The target is a protein-glutamate methylesterase/protein-glutamine glutaminase from Actinomycetota, possibly a single domain of it: MVPKCRGRAAGAVTVLTVDDQDVFRTALRELIAATPGFEQAGEAASGAEAIERAAELEPDVVLLDVRMPGMDGIETARRLNRLARPPLVVLISLDPTAAPTTECGAATFVTKQELSTARLHAIWTAHDGGGRPS

The starting binder is a nanobody, numbered sequentially along its chain: QVQLQESGGGLVQAGGSLRLSCAASGSISSFVVVGWYRQAPGKQREFVAISFGGQDFAAGSVKGRFTISRDNAKNTVYLQMNSLEPEDTAVYYCNVLHGGRNYWGQGTQVTVSA

The two are predicted to dock like this:
Amino acid sequence: MVPKCRGRAAGAVTVLTVDDQDVFRTALRELIAATPGFEQAGEAASGAEAIERAAELEPDVVLLDVRMPGMDGIETARRLNRLARPPLVVLISLDPTAAPTTECGAATFVTKQELSTARLHAIWTAHDGGGRPS
Amino acid sequence: QVQLQESGGGLVQAGGSLRLSCAASGSISSFVVVGWYRQAPGKQREFVAISFGGQDFAAGSVKGRFTISRDNAKNTVYLQMNSLEPEDTAVYYCNVLHGGRNYWGQGTQVTVSA
Repeated sequence: MVPKCRGRAAGAVTVLTVDDQDVFRTALRELIAATPGFEQAGEAASGAEAIERAAELEPDVVLLDVRMPGMDGIETARRLNRLARPPLVVLISLDPTAAPTTECGAATFVTKQELSTARLHAIWTAHDGGGRPS
Repeated sequence: QVQLQESGGGLVQAGGSLRLSCAASGSISSFVVVGWYRQAPGKQREFVAISFGGQDFAAGSVKGRFTISRDNAKNTVYLQMNSLEPEDTAVYYCNVLHGGRNYWGQGTQVTVSA
């Protein structure tokens, strides 16, 4: 895992959220707004849009739904990892069996049921403080 | 499949209270997101309150006045609405996200008179 360093002093951790369902994007927006130190960079409704928006916005974190029509989250994660400034990719799904079995560049996988303000903080803290070998 | 049935709407004077109920045909403990939305005539449907990730959120316009809750034993989601204002007049819809799909109820009318 390659740590991501940002020169954003004192600034919020920026998050791009990617999910094809409007209701869940609303829930993610509210979750991020309630998470101290985090802010929404943008939203995308598809993998293709996510790649475009990530290249433009250079978010710190991408919360990425695995099961989407067309380009799924696994392929999207691979392409995000090839960007000049790859974000921390967190895959999310309602289905725990959707976790990738092969390397795709995502830092972790979280079920939508587990996702919370505390979990988001924990994921970032592990990444940002990440001198720990595993 | 999930079927949702809202109840508890009606006519109330400004400053009053109502509690909306949404009965679900499946276990609500398995629902990732449960929520209430509303739509006034001629306006887009808007978010009112959501329960997600063990946390509850309310739109800024109703924060402090409206509270979402769940009763898993009764398979019911509630919206407690206090200090109602005429601007709260709308059809209120229950929504759940389950199995990757959104399910909506038929709506219940809330009318707040001056």

Every structure and binding effect described here is a computational prediction, not a measurement.

The first candidate, Gly53→Arg/Phe57→Trp, alters the binder's CDR2. Gly53 grazes target Leu115 and Ser116, while Phe57 rests against the target's helical Glu30, Leu31 and Ala34. This mutant is predicted to bind far less avidly than the parent sequence. It cannot be placed reliably on the target. Both mutations add bulk, and either could crowd the interface.

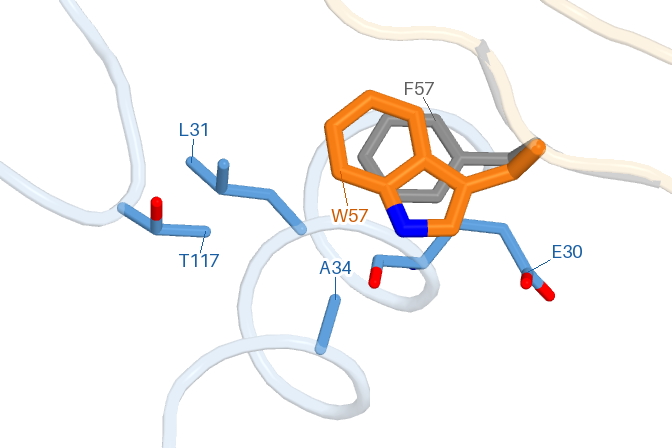
Phe57→Trp overlaid on the parent's pose near Glu30, Leu31 and Ala34, with the old side chain gray, the new one orange and target residues blue. The close-ups each come from a single predicted structure, whose polar contacts are dashed; some don't hold up in repeat predictions, and the text doesn't count them.

In Phe52→Gln/Asn102→Leu, the original CDR2 ring contacts target Phe24, Ala27, Leu31 and Leu115, and the CDR3 asparagine hydrogen-bonds to target Gln21 and touches Val23. One would expect this variant to bind much more weakly. Its position is uncertain, but glutamine may suit the nonpolar patch poorly, and leucine's side chain cannot form a hydrogen bond.

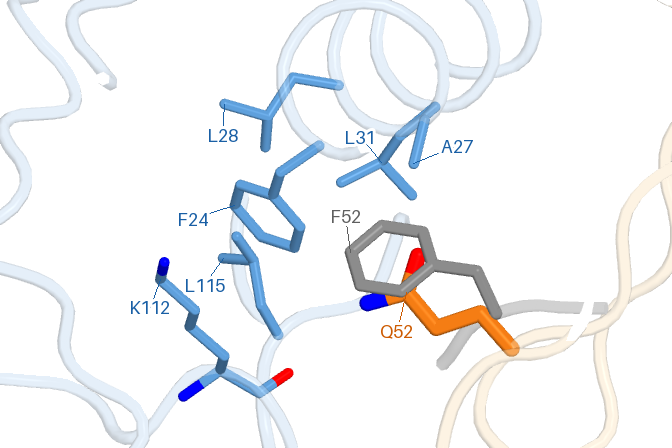
Phe52→Gln overlaid on the parent's pose near target Phe24, Ala27, Leu31 and Leu115.

Ile50→Pro/Phe52→Tyr changes the same ring along with a CDR2 isoleucine lying against target Thr26 and Ala27. The predicted interaction suffers badly, and no dependable binding geometry emerges. Proline could distort the backbone, or tyrosine's hydroxyl could be unwelcome among nonpolar groups.

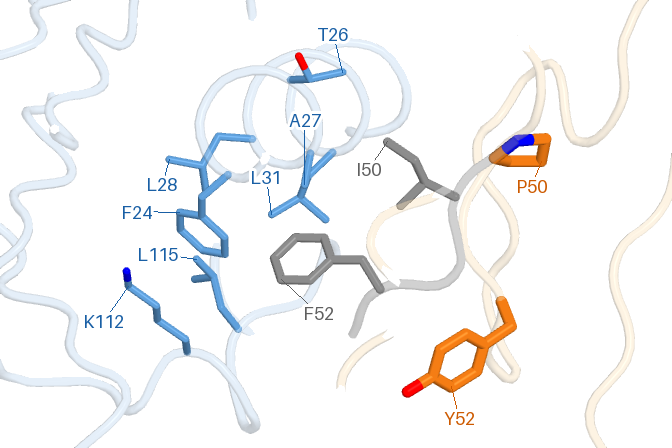
Ile50→Pro/Phe52→Tyr overlaid on the parent's pose near target Phe24, Thr26 and Ala27.

Phe57→Lys/Arg101→Lys replaces the ring beside target Glu30, Leu31 and Ala34, plus a CDR3 arginine that only brushes target Gln21. Computed target engagement is greatly reduced, with no trustworthy placement. Lysine 57 might in principle pair with Glu30, but losing the ring's broad surface probably costs more, although the second mutation is not ruled out.

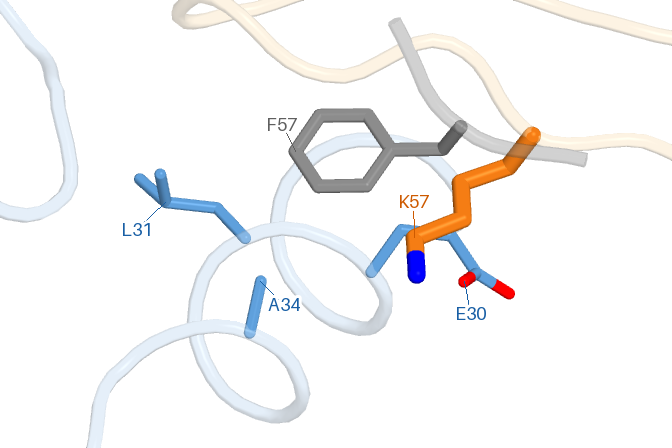
Phe57→Lys near target Glu30, Leu31 and Ala34.

Phe52→Glu changes only the ring contacting target Phe24, Ala27, Leu31 and Leu115. With it in place, the binder is predicted to fall far short of the parent sequence and finds no well-defined orientation. Burying a carboxylate among hydrocarbon side chains is costly, a likely reason for the loss.

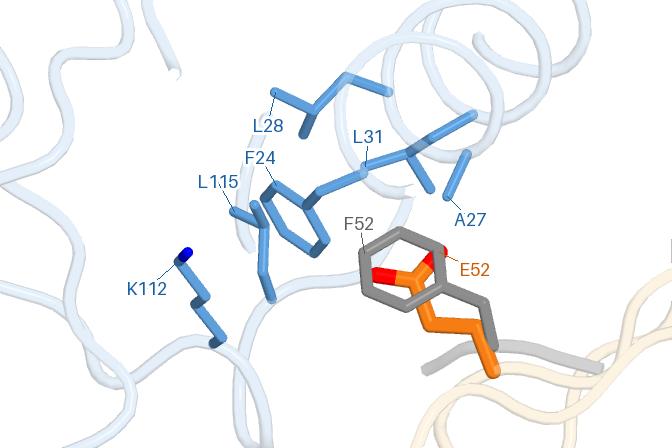
Phe52→Glu overlaid on the parent's pose near target Phe24, Ala27, Leu31 and Leu115.

Gly100→Ser affects a CDR3 residue whose backbone hydrogen-bonds to target Gln21. The modelled interface binds better, and this candidate becomes the parent sequence. The backbone bond persists, while binder Val32, Val33 and Phe52 lose touch with target Lys112, Ala27 and Leu115, respectively. The contacts do not explain the gain; serine may simply make the loop less flexible.

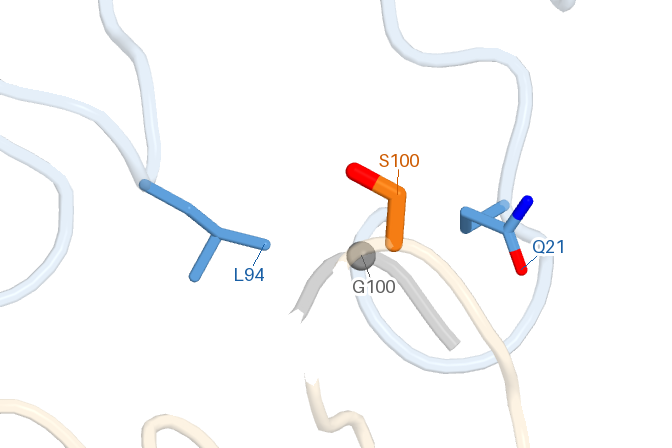
Gly100→Ser near target Gln21 and Leu94.

Ile50→Tyr/Gly53→Ser changes the isoleucine facing the target helix around Ala27 and a glycine now skimming target Gln113 and Leu115. The mutant should bind far less avidly than the parent sequence, according to the prediction, and its placement is unreliable. Tyrosine may be too large here, or position 53 may need glycine's compactness and backbone freedom.

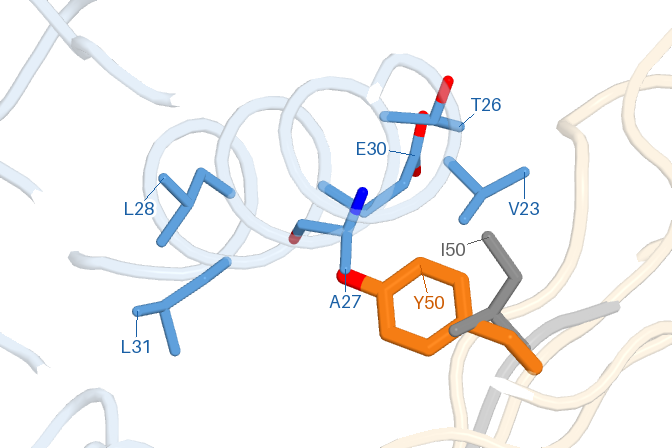
Ile50→Tyr overlaid on the parent's pose near target Thr26, Ala27 and Glu30.

Phe52→His substitutes another aromatic ring for the one now touching target Phe24, Ala27 and Leu31. One would expect much weaker binding from this variant, for which no convincing complex is obtained. Histidine is smaller and more polar than phenylalanine, so aromaticity alone appears insufficient.

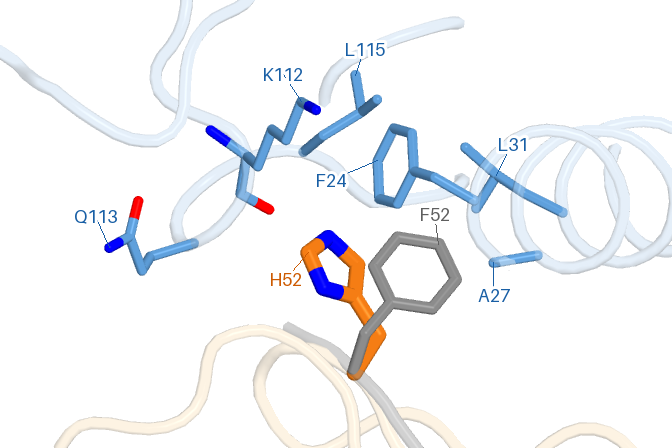
Phe52→His overlaid on the parent's pose near target Phe24, Ala27 and Leu31.

Val33→Leu/Asn102→Thr combines a mutation in CDR1, where valine contacts target Phe24, with one at the asparagine beside target Gln21 and Val23. The predicted interaction benefits, and both mutations enter the parent sequence. Leu33 reaches Ala27 as well as Phe24, and Thr102 preserves both the Gln21 hydrogen bond and the Val23 contact. Binder Val32 and Phe52 regain target Lys112 and Leu115, respectively. Fuller nonpolar packing plausibly helps, though neither mutation can be credited alone.

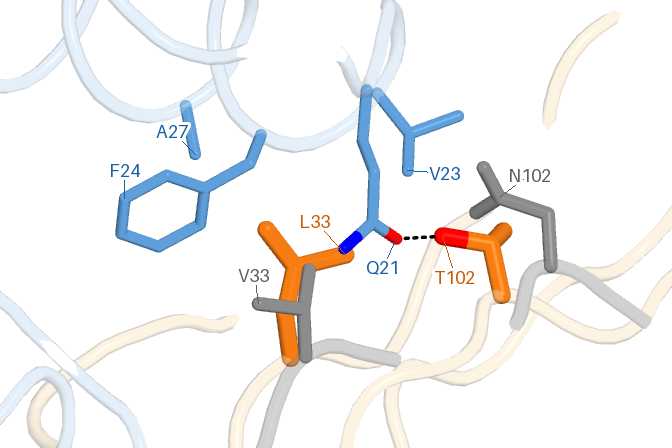
Val33→Leu/Asn102→Thr near target Gln21, Val23, Phe24 and Ala27.

In Ile50→Leu/Leu97→Phe, the outgoing isoleucine touches target Ala27 and Glu30, and the outgoing CDR3 leucine touches target Phe24 and Leu94. Computed engagement improves, so the pair is carried forward. Leu50 sits against Thr26 and Ala27, Phe97 adds Gln21 to the leucine's partners, and binder Phe52 picks up target Lys112. The larger ring at 97 may cover the nonpolar surface better, but the reshaped side chain at 50 could also contribute.

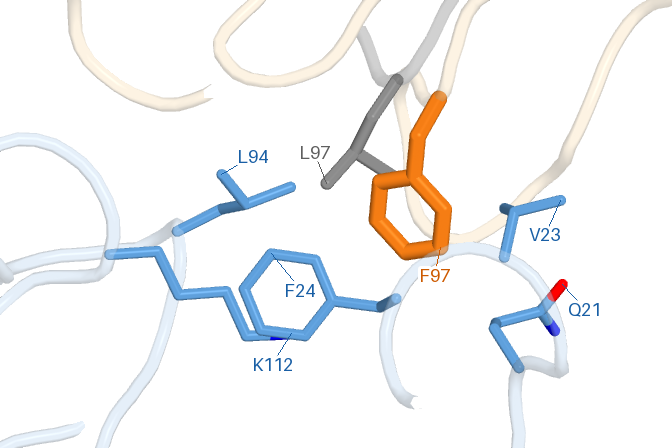
Leu97→Phe near target Gln21, Phe24 and Leu94.

Ala58→Phe enlarges a CDR2 residue in marginal contact with target Glu30. The binder is predicted to underperform the parent sequence, which is retained. The ring still only skirts Glu30, and binder Gln55 gains a hydrogen bond to target Thr117. These contacts do not account for the decline; perhaps the ring adds exposed hydrophobic surface with nothing to cover.

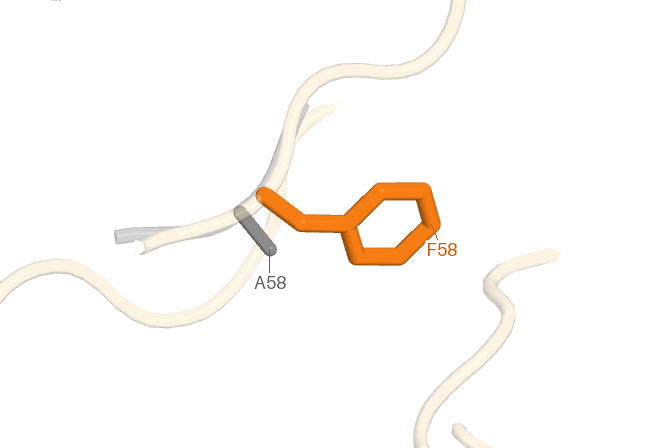
Ala58→Phe, with no target residue close enough to be drawn.

Leu33→Tyr replaces a side chain now contacting target Val23, Phe24 and Ala27. The modelled interface binds better, making this the parent sequence. Tyr33 keeps Val23 and Phe24 but gives up Ala27, and binder Phe52 loses target Leu115. With no added partners to explain the gain, one possibility is that a flat ring fits Val23 and Phe24 more snugly.

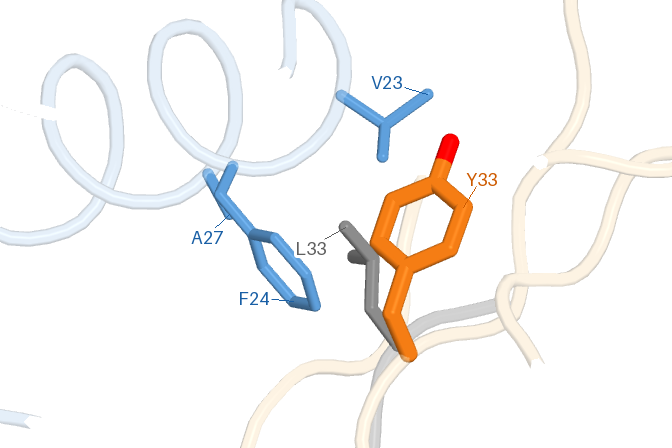
Leu33→Tyr near target Val23, Phe24 and Ala27.

Phe97→Tyr/Thr102→His changes the ring lying against target Gln21, Val23, Phe24 and Leu94, and a threonine now only loosely touching Gln21 and Val23. This mutant is expected to bind far less avidly than the parent sequence. Yet Tyr97 keeps the same partners, and His102 hydrogen-bonds to Gln21 and contacts Val23, while binder Gln55 loses its bond to the backbone of target Leu115. The contacts hardly explain so large a drop, although burial of the new hydroxyl could be responsible.

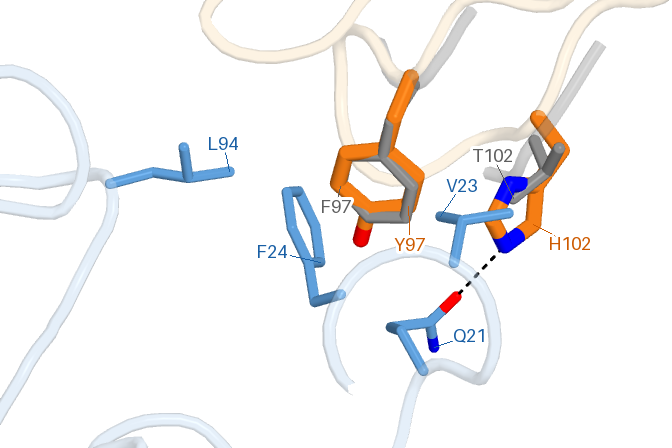
Phe97→Tyr/Thr102→His near target Gln21, Val23, Phe24 and Leu94.

Phe52→Asn removes a ring that now sits among target Phe24, Ala27, Leu28 and Lys112. One would expect this variant to bind much more weakly, and its docking is uncertain. A short polar amide probably leaves the hydrophobic site unfilled.

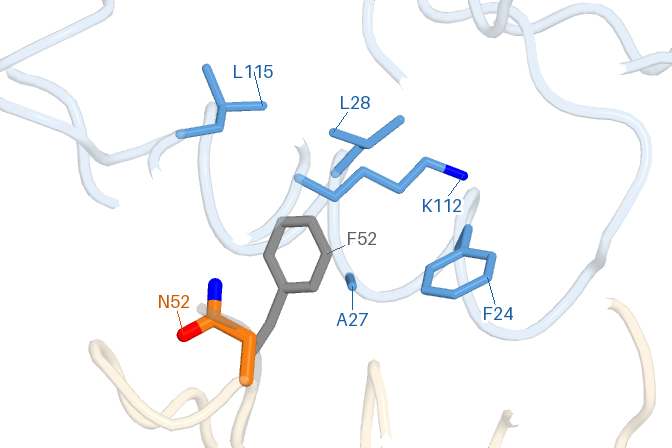
Phe52→Asn overlaid on the parent's pose near target Phe24, Ala27, Leu28 and Lys112.

Phe52→Tyr/Phe57→Tyr adds a hydroxyl to that ring and to the one against target Glu30, Leu31 and Ala34. The predicted interaction suffers severely. Tyr52 trades Leu28 for Leu31, while Tyr57 keeps its partners. Binder Gln55 gains a hydrogen bond to target Thr117 but loses its Leu115 backbone bond and Ser116 contact. Polarity at 52 is a reasonable suspect, given the other substitutions there, but Tyr57 may share the blame.

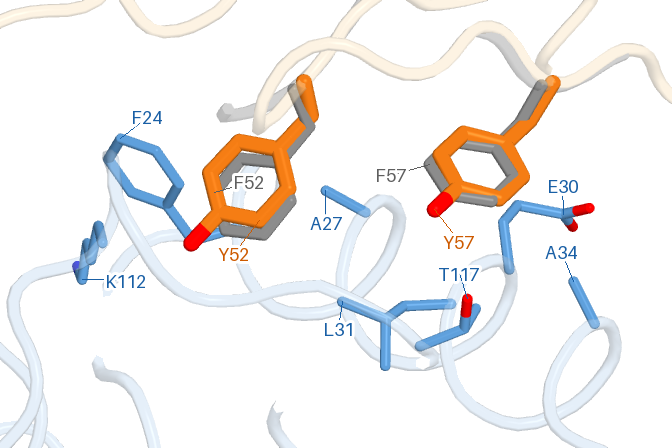
Phe52→Tyr/Phe57→Tyr near target Phe24, Ala27, Glu30, Leu31 and Ala34.

The best design overall is the Leu33→Tyr candidate, which differs from the start by Val33→Tyr/Ile50→Leu/Leu97→Phe/Gly100→Ser/Asn102→Thr. Its interface is modelled with confidence, and it is predicted to bind far better than the starting nanobody: QVQLQESGGGLVQAGGSLRLSCAASGSISSFVYVGWYRQAPGKQREFVALSFGGQDFAAGSVKGRFTISRDNAKNTVYLQMNSLEPEDTAVYYCNVFHGSRTYWGQGTQVTVSA

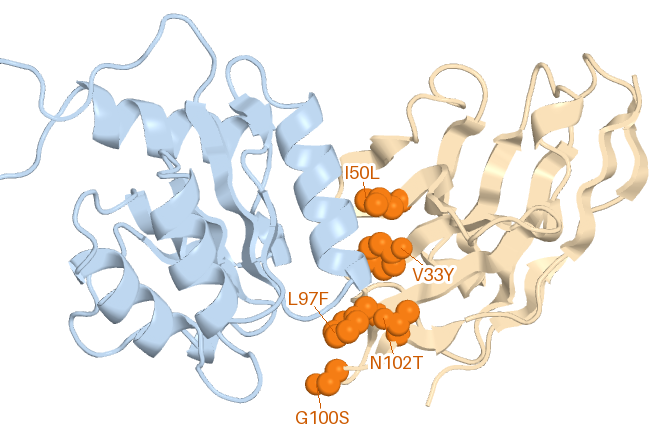
The final complex, with the target pale blue, the binder pale orange and side chains that differ from the start as orange spheres.

The predictions favor a binder that covers the largely nonpolar face of the target helix from Val23 to Ala34. Binder position 52 wants phenylalanine against Phe24, Ala27 and Leu28; glutamate, histidine and asparagine each bring large predicted losses on their own. Tyrosine is favored at 33, over Val23 and Phe24. Evidence from paired mutations supports phenylalanine at 57, against Leu31 and Ala34, phenylalanine at 97, against Phe24 and Leu94, and a medium aliphatic residue such as leucine at 50.

Around this core, binder Val32 contacts target Leu94, Lys112 and Gln113, and Phe47 contacts Thr26 and Glu30. Binder Tyr37 hydrogen-bonds to target Thr26, and Gln55 to the backbone of Leu115 and Thr117. Small polar residues, Ser100 and Thr102, suit the edge near target Gln21. The predictions discourage polarity at 52 and a bulky ring at 58 and, less conclusively, added hydroxyls at 57 or 97, proline or tyrosine at 50, and replacement of Gly53.